Engineer: The target is a DUF4286 domain-containing protein from Flavobacteriales: MFIHNITTNVDESVVNDWLDWMHQTQIPAIMETGKFLSVKLCEVLVKEDLGGVTFAVQLTAETKEKLSSYLTDHSYKFKEAEMKLFNGKFGTFTTELKVISEYNH

The starting nanobody, numbered sequentially along its chain, is: QVQLAETGGGLVQPGGARTLSCAASESGPFPLAMGWYRQAPGKPRELVAEISIFGKTKYGDSLKGRFTISRDNAANTVNLQMNNLAPEDTALYYCNAKGFSGARFEEYWGQGTQVTVSS

Computed backbone of the complex, before any changes:
């Protein structure tokens, strides 16, 4: 299992529009690529006012090959779509994670 | 890991000006905020100035108006313009960067650059 984690700081003026768009358009379109098993959209809980609200979108891929295929063939169009709507109102950072273990109760 | 390189410290006369610069390494996470803290001997570290990736600034209470922070997002560089310096501005100035590694909030510090205001 591999996680493509996208950390995005979104300017306060557009947070609600960004969330609505993520729910209605962006996340559904990412999942339609067939490269991910699941997604979590999380708010990162920080007390500091950094001029925006920070979110983590955690996309779980079954294999590294599916994650790599997404990054090579698909990710650009999703970055473009976000830029088209929210340019200058967000900053993003991505991290690739390998799941070593998962424990459930 | 983010590494921070500070420049611009040194000796300055009262009423003088200084620009501090800090560059974040390109190999680390993208900082959401960068800024400057200072610590005079025997005193706690205090905020001088901070700027977000959107240009939102925050200043220490008495420093606004004399100090101006700016940021170049493409270069991951922050600059602090300090004007009308006084002996009470003598301190070790630390670059600070705040960001995320994955979903984890992280804070990074430079080694500090000394600013000394004396006649």
């Amino acid at each position: 299992m591999f996680i493509h984690n996208i950390t995005t700081n979104v300017d306060e003026s557009v947070v609600n529009d960004w969330l609505d768009w993520m729910h209605q358009t962006q996340i559904p379109a990412i999942m339609e690529t067939g490269k991910f098993l699941s997604v979590k959209l999380c708010e990162v809980l920080v007390k500091e006012d950094l001029g925006g609200v920070t979110f983590a979108v955690q996309l779980t891929a079954e294999t590294k090959e599916k994650l790599s295929s997404y990054l090579t063939d698909h990710s650009y169009k999703f970055k473009e779509a976000e830029m088209k709507l929210f340019n200058g109102k967000f900053g993003t950072f991505t991290t690739e994670l390998k799941v070593i273990s998962e424990y459930n109760h | 890991q983010v590494q921070l390189a500070e420049t611009g410290g040194g000796l300055v006369q009262p009423g003088g000006a200084r620009t501090l610069s800090c560059a974040a390494s390109e190999s680390g996470p993208f900082p959401l905020a960068m800024g400057w803290y200072r610590q005079a001997p025997g005193k706690p570290r205090e905020l001088v100035a901070e700027i977000s990736i959107f240009g939102k600034t925050k200043y220490g209470d008495s420093l606004k108006g004399r100090f101006t922070i700016s940021r170049d997002n493409a270069a991951n560089t922050v600059n602090l313009q300090m004007n009308n310096l006084a002996p009470e501005d003598t301190a070790l100035y630390y670059c600070n960067a705040k960001g995320f590694s994955g979903a984890r909030f992280e804070e990074y510090w430079g080694q500090g650059t000394q600013v000394t205001v004396s006649s």

Analyst: All structures and binding effects here are predictions, not measurements, and may be mistaken.

Engineer: What does L32I+A103G, in the nanobody's CDR1 and CDR3 loops, do?

Analyst: Predicted affinity is about the same. Isoleucine moves the branch point of Leu32 nearer the backbone, and glycine removes the methyl of Ala103. Neither the start nor this mutant can be placed reliably on the target, so there are no contacts to compare. The start remains the best design so far.

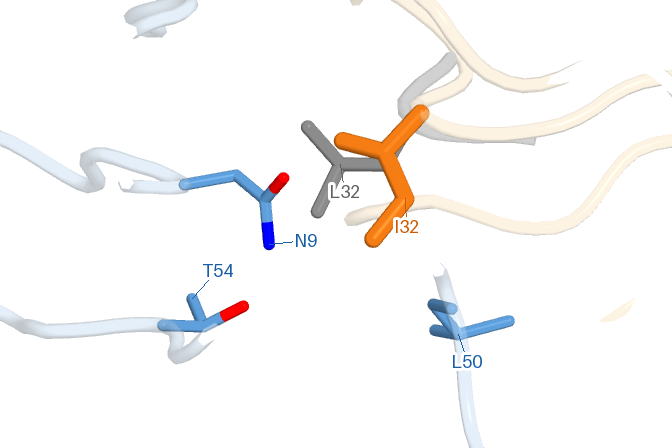
L32I near target Asn9, Leu50 and Thr54, with the old side chain in gray, the new one in orange and target residues in blue. Here and below, any dashes link polar atoms that lie close in one sampled model; the text counts only contacts that most of the models share.

Engineer: How about F54V+F100Q, in CDR2 and CDR3?

Analyst: It lowers predicted affinity. Two aromatic rings give way to a small branched side chain and a polar amide. The loss of nonpolar surface may matter, but with no dependable binding pose, that is a guess.

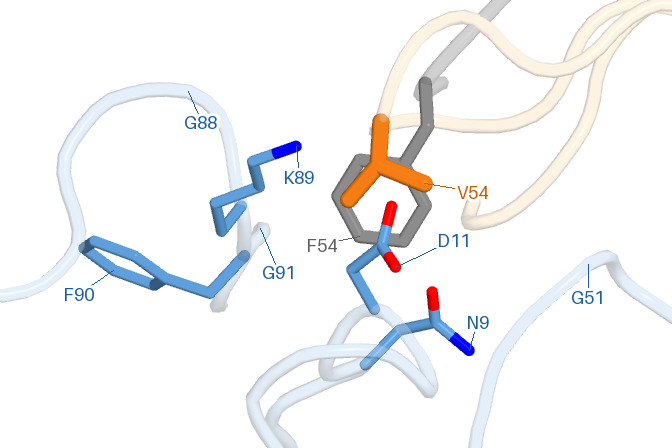
F54V with target Asn9, Asp11, Lys89 and Phe90.

Engineer: And K56A+G102R, in the same two loops?

Analyst: Predicted affinity is lower than for the start. CDR2 loses a positive charge, while CDR3 gains one in place of a flexible glycine. The placement is too uncertain to say which matters.

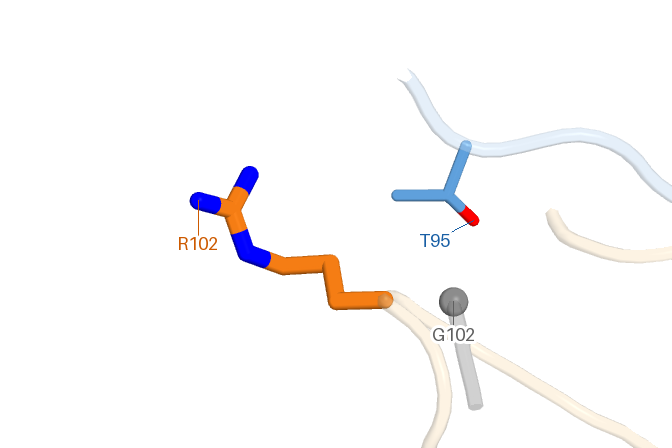
G102R near target Thr95, with the old binder laid onto the new pose.

Engineer: What happens with S52A alone, in CDR2?

Analyst: Predicted affinity is essentially unchanged, and the mutation is not kept. Removing the serine hydroxyl still leaves the nanobody without a settled position on the target.

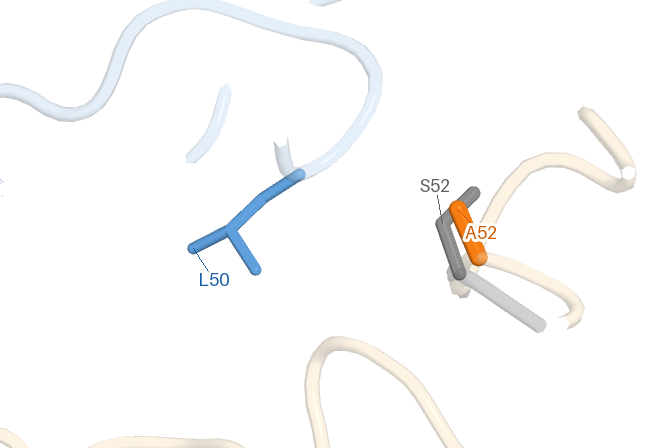
S52A beside target Leu50.

Engineer: What about F30M+K98N, in CDR1 and CDR3?

Analyst: This mutant has lower predicted affinity. A flexible methionine replaces a rigid ring, and a short neutral amide replaces a long charged side chain. No trustworthy contacts are available to explain the drop.

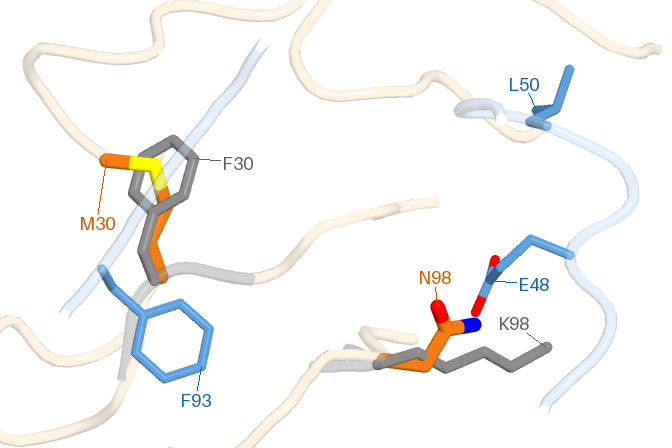
F30M and K98N with target Glu48, Leu50 and Phe93.

Engineer: How does S52N+F100Y fare?

Analyst: It is about level with the start in predicted affinity. The amide at binder position 52 and the added hydroxyl at 100 could both form hydrogen bonds, but no clear binding mode emerges. Neither is carried forward.

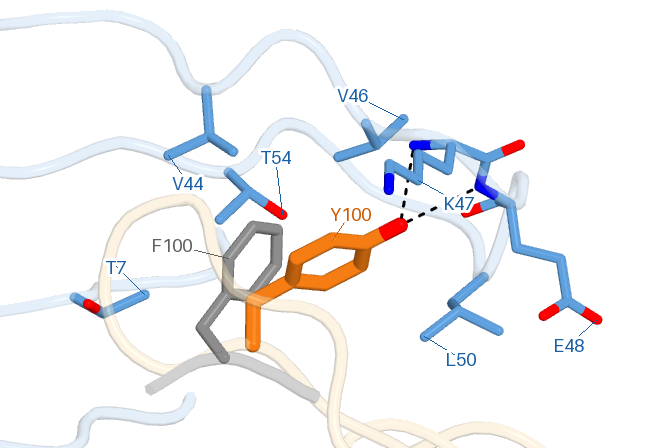
F100Y among target Thr7, Val44, Val46, Leu50 and Thr54.

Engineer: And K98E+F100L, both in CDR3?

Analyst: Predicted affinity goes down, so the start is still the best design so far. One mutation reverses a charge and the other trades a ring for a smaller aliphatic group. The pose remains unresolved, and so does the cause.

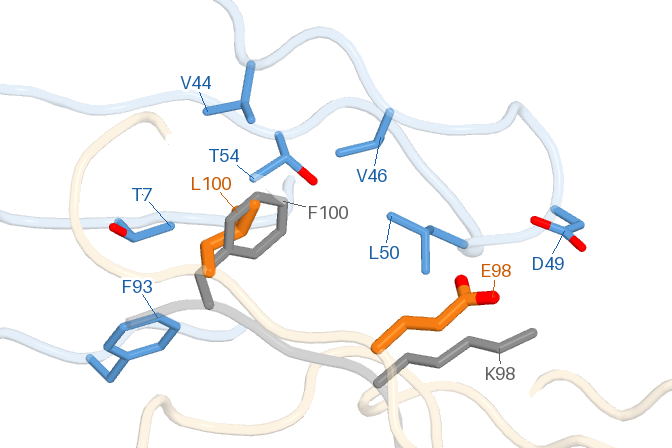
K98E and F100L with target Val44, Val46, Asp49 and Leu50.

Engineer: What does L32V do by itself?

Analyst: Predicted affinity is higher, and this becomes the best design so far. The nanobody now takes a well-defined pose, with its Val32 resting against target Asn9, on a strand, and Leu50, in a loop. Valine is nonpolar like leucine but one carbon smaller, which may let CDR1 sit closer. The earlier isoleucine brought no gain, which fits a size limit, although it came with a second mutation.

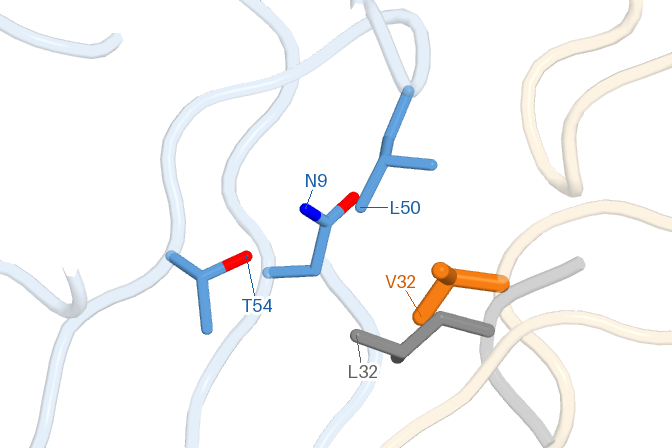
L32V with target Asn9, Leu50 and Thr54.

Engineer: Building on that, what about V32W+F100L?

Analyst: That gives lower predicted affinity, and the pose becomes uncertain again. Tryptophan may be too large for the place Val32 occupies by target Asn9 and Leu50. Binder Phe100 had been lying against target Thr7, Val44, Val46, Leu50 and Thr54, a largely nonpolar patch that leucine might cover less fully. Either change could be responsible, and both are dropped.

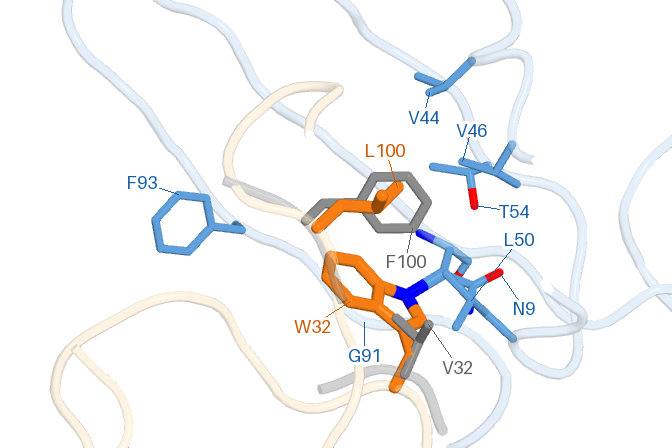
V32W and F100L with target Asn9, Val44, Val46, Leu50 and Phe93.

Engineer: What comes of S52N+K56R, both in CDR2?

Analyst: Predicted affinity is much higher, and both mutations join Val32 in the best design so far. Binder Ser52 only grazed target Leu50 and Gly51, whereas the longer Asn52 makes a hydrogen bond to the backbone of Leu50. Binder Lys56 had salt bridges to target Glu12 and Asp49. Arg56 pairs with Asp11 and Glu12 instead, and lies against Glu12 and Gly51. Its broad guanidinium group plausibly suits two neighboring carboxylates.

Elsewhere, binder Lys58 gains a hydrogen bond to the backbone of target Asp49, and binder Phe100 reaches target Phe93, while Val32 and Phe100 both lose their packing with target Leu50. The credit cannot be divided between the mutations. S52N brought no gain earlier, but that was alongside F100Y and without Val32.

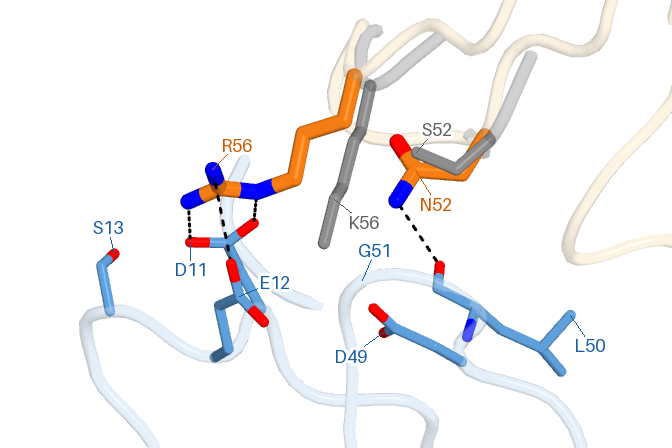
S52N and K56R with target Asp11, Glu12, Asp49, Leu50 and Gly51.

Engineer: How does K98N+A103T, in CDR3, compare?

Analyst: It raises predicted affinity, so both are carried forward. Binder Ala103 had only glancing contact with target Asn5, Thr7, Val44 and Ala56, and the larger Thr103 settles against Val44. Binder Lys98 had leaned on target Glu48, while Asn98 just brushes Glu48 and Leu50.

Around them, binder Val32 and Phe100 regain target Leu50 and binder Phe105 picks up Glu48, though Arg56 loses its contact with target Gly51. The gain may come from threonine's extra surface, from a shorter residue at 98 letting its neighbors close in, or both. K98N also appeared with F30M in a mutant with lower predicted affinity, so it is not established as helpful by itself.

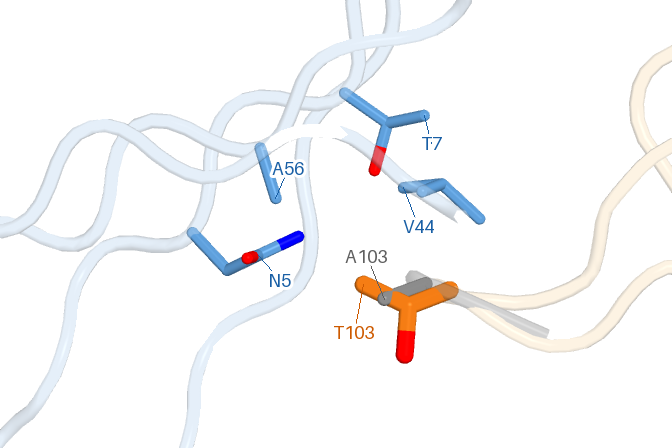
A103T with target Asn5, Thr7, Val44 and Ala56.

Engineer: What is the effect of F30Y+F54W?

Analyst: Predicted affinity is much lower, and the complex no longer has a reliable arrangement. In the best design so far, binder Phe30 lies on target Gly91 and Phe93, and binder Phe54 nestles among target Asn9, Val10, Asp11, Lys89 and Phe90. Both replacements are still aromatic, so aromatic character alone seems insufficient for at least one site. Tyrosine's hydroxyl may lack a partner, or tryptophan's double ring may not fit.

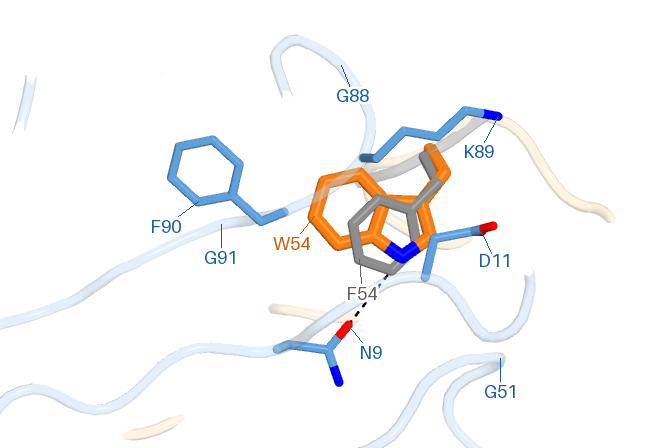
F54W with target Asn9, Asp11, Lys89, Phe90 and Gly91.

Engineer: And V32S on its own?

Analyst: Predicted affinity falls sharply, and the defined pose is lost. Serine is smaller and polar, without the two methyl groups that valine can present to target Asn9 and Leu50. As a single mutation, it shows that being smaller than leucine is not enough. The position appears to need compact nonpolar bulk, and Val32 stays.

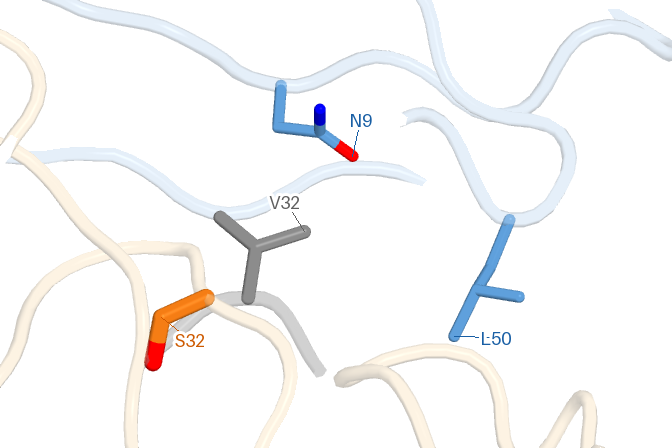
V32S beside target Asn9 and Leu50.

Engineer: What about F54N+R56H, in CDR2?

Analyst: The mutant has far lower predicted affinity and cannot be positioned with confidence. Asparagine gives up the ring that spanned target Asn9 to Asp11 on one side and Lys89 and Phe90 on the other. Histidine is shorter than arginine and mostly neutral, so it is unlikely to keep the salt bridges to target Asp11 and Glu12. Either loss could account for the result.

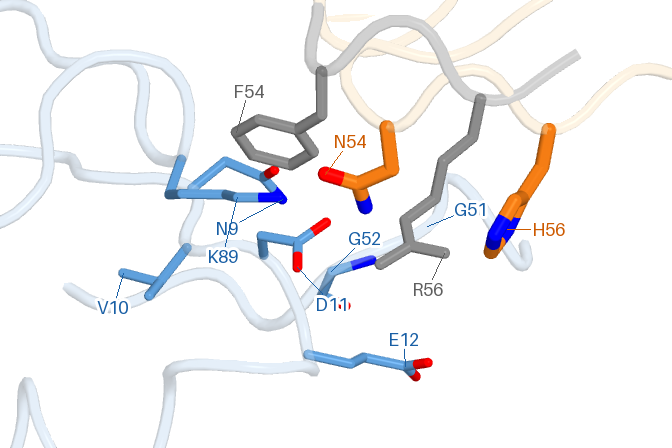
F54N and R56H with target Asn9, Val10, Asp11, Glu12 and Lys89.

Engineer: How does F30Q do, in CDR1?

Analyst: Predicted affinity is lower. Binder Phe30 covered target Gly91 and Phe93, but Gln30 finds no lasting contact. Binder Pro29 now meets Phe93, and binder Lys58 gains a salt bridge to target Asp49, yet these apparently do not compensate. A flat nonpolar ring probably suits a glycine and an aromatic neighbor better than a flexible amide does, and Phe30 is retained.

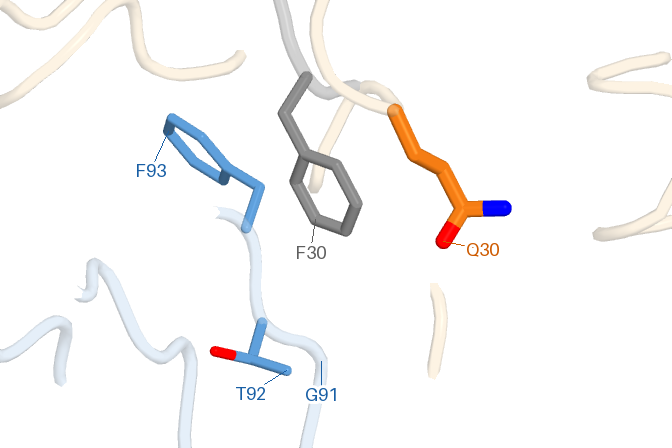
F30Q with target Gly91, Thr92 and Phe93.

Engineer: What happens with N52Y+F105Y, in CDR2 and CDR3?

Analyst: There is a large drop in predicted affinity, and the binding mode becomes unclear. Tyrosine at binder position 52 puts a bulky ring where a small amide bonded to the backbone of target Leu50. At 105 it adds a hydroxyl to a ring that rested on target Val46, Glu48 and Leu50. Crowding against this target loop is plausible, but the two effects cannot be separated.

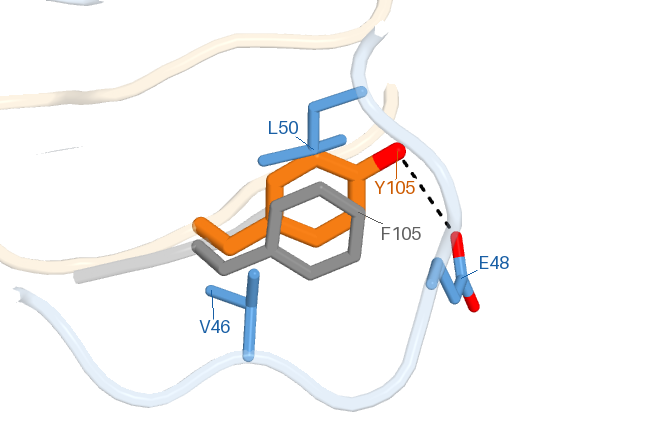
F105Y with target Val46, Glu48 and Leu50.

Engineer: And V32W+G102F?

Analyst: Predicted affinity is much lower here, with no dependable pose. Binder Gly102 makes a backbone hydrogen bond to target Thr7, and a phenylalanine side chain could obstruct that close approach or reshape CDR3. Tryptophan again replaces the compact Val32 next to target Asn9 and Leu50. Both mutants carrying Trp32 lose predicted affinity, so G102F cannot be singled out.

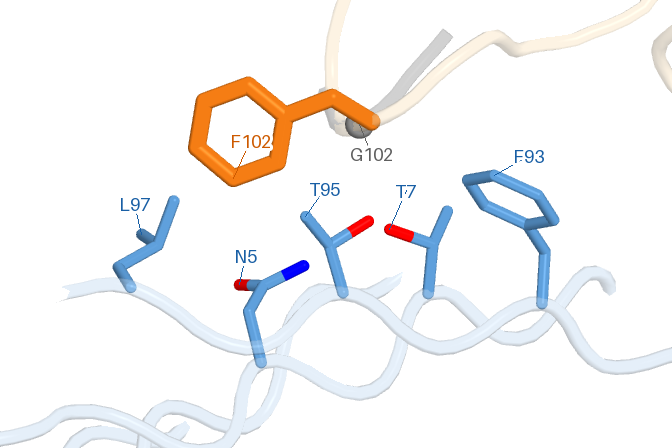
G102F with target Asn5, Thr7, Phe93 and Thr95.

Engineer: Which design is best overall?

Analyst: The one carrying L32V+S52N+K56R+K98N+A103T. Its predicted affinity is much higher than the start's, and its interface is modelled with confidence. Its sequence is: QVQLAETGGGLVQPGGARTLSCAASESGPFPVAMGWYRQAPGKPRELVAEINIFGRTKYGDSLKGRFTISRDNAANTVNLQMNNLAPEDTALYYCNANGFSGTRFEEYWGQGTQVTVSS

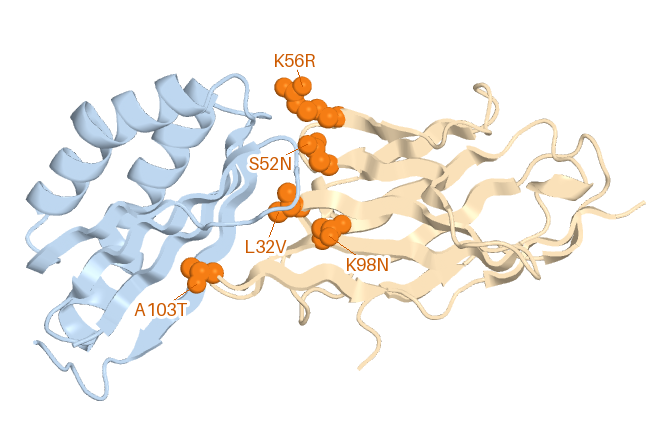
The whole final complex, with the target in pale blue, the binder in pale orange and the side chains that differ from the start as orange spheres.

Engineer: What does this target want from a binder?

Analyst: The predictions favor closely fitted nonpolar packing, supported by a few polar contacts. In CDR1, that means valine at 32 against target Asn9 and Leu50, and phenylalanine at 30 over target Gly91 and Phe93. These preferences have the clearest support, because single mutations isolate them.

In CDR2, they favor a small amide at 52 for the backbone of target Leu50, phenylalanine at 54 between the target stretches around Val10 and Phe90, and arginine at 56 for the target's acidic Asp11 and Glu12. In CDR3, the rings of Phe100 and Phe105 cover the surface around target Val46 and Leu50, Gly102 bonds through its backbone to target Thr7, and Thr103 meets target Val44, with a short neutral asparagine at 98. These choices rest on paired mutations, so each is less certain individually.

The predictions argue against serine or tryptophan at binder position 32 and glutamine at 30. More tentatively, they disfavor replacing the phenylalanines at 54, 100 and 105, putting large rings at 52 or 102, and losing the positive charge at 56.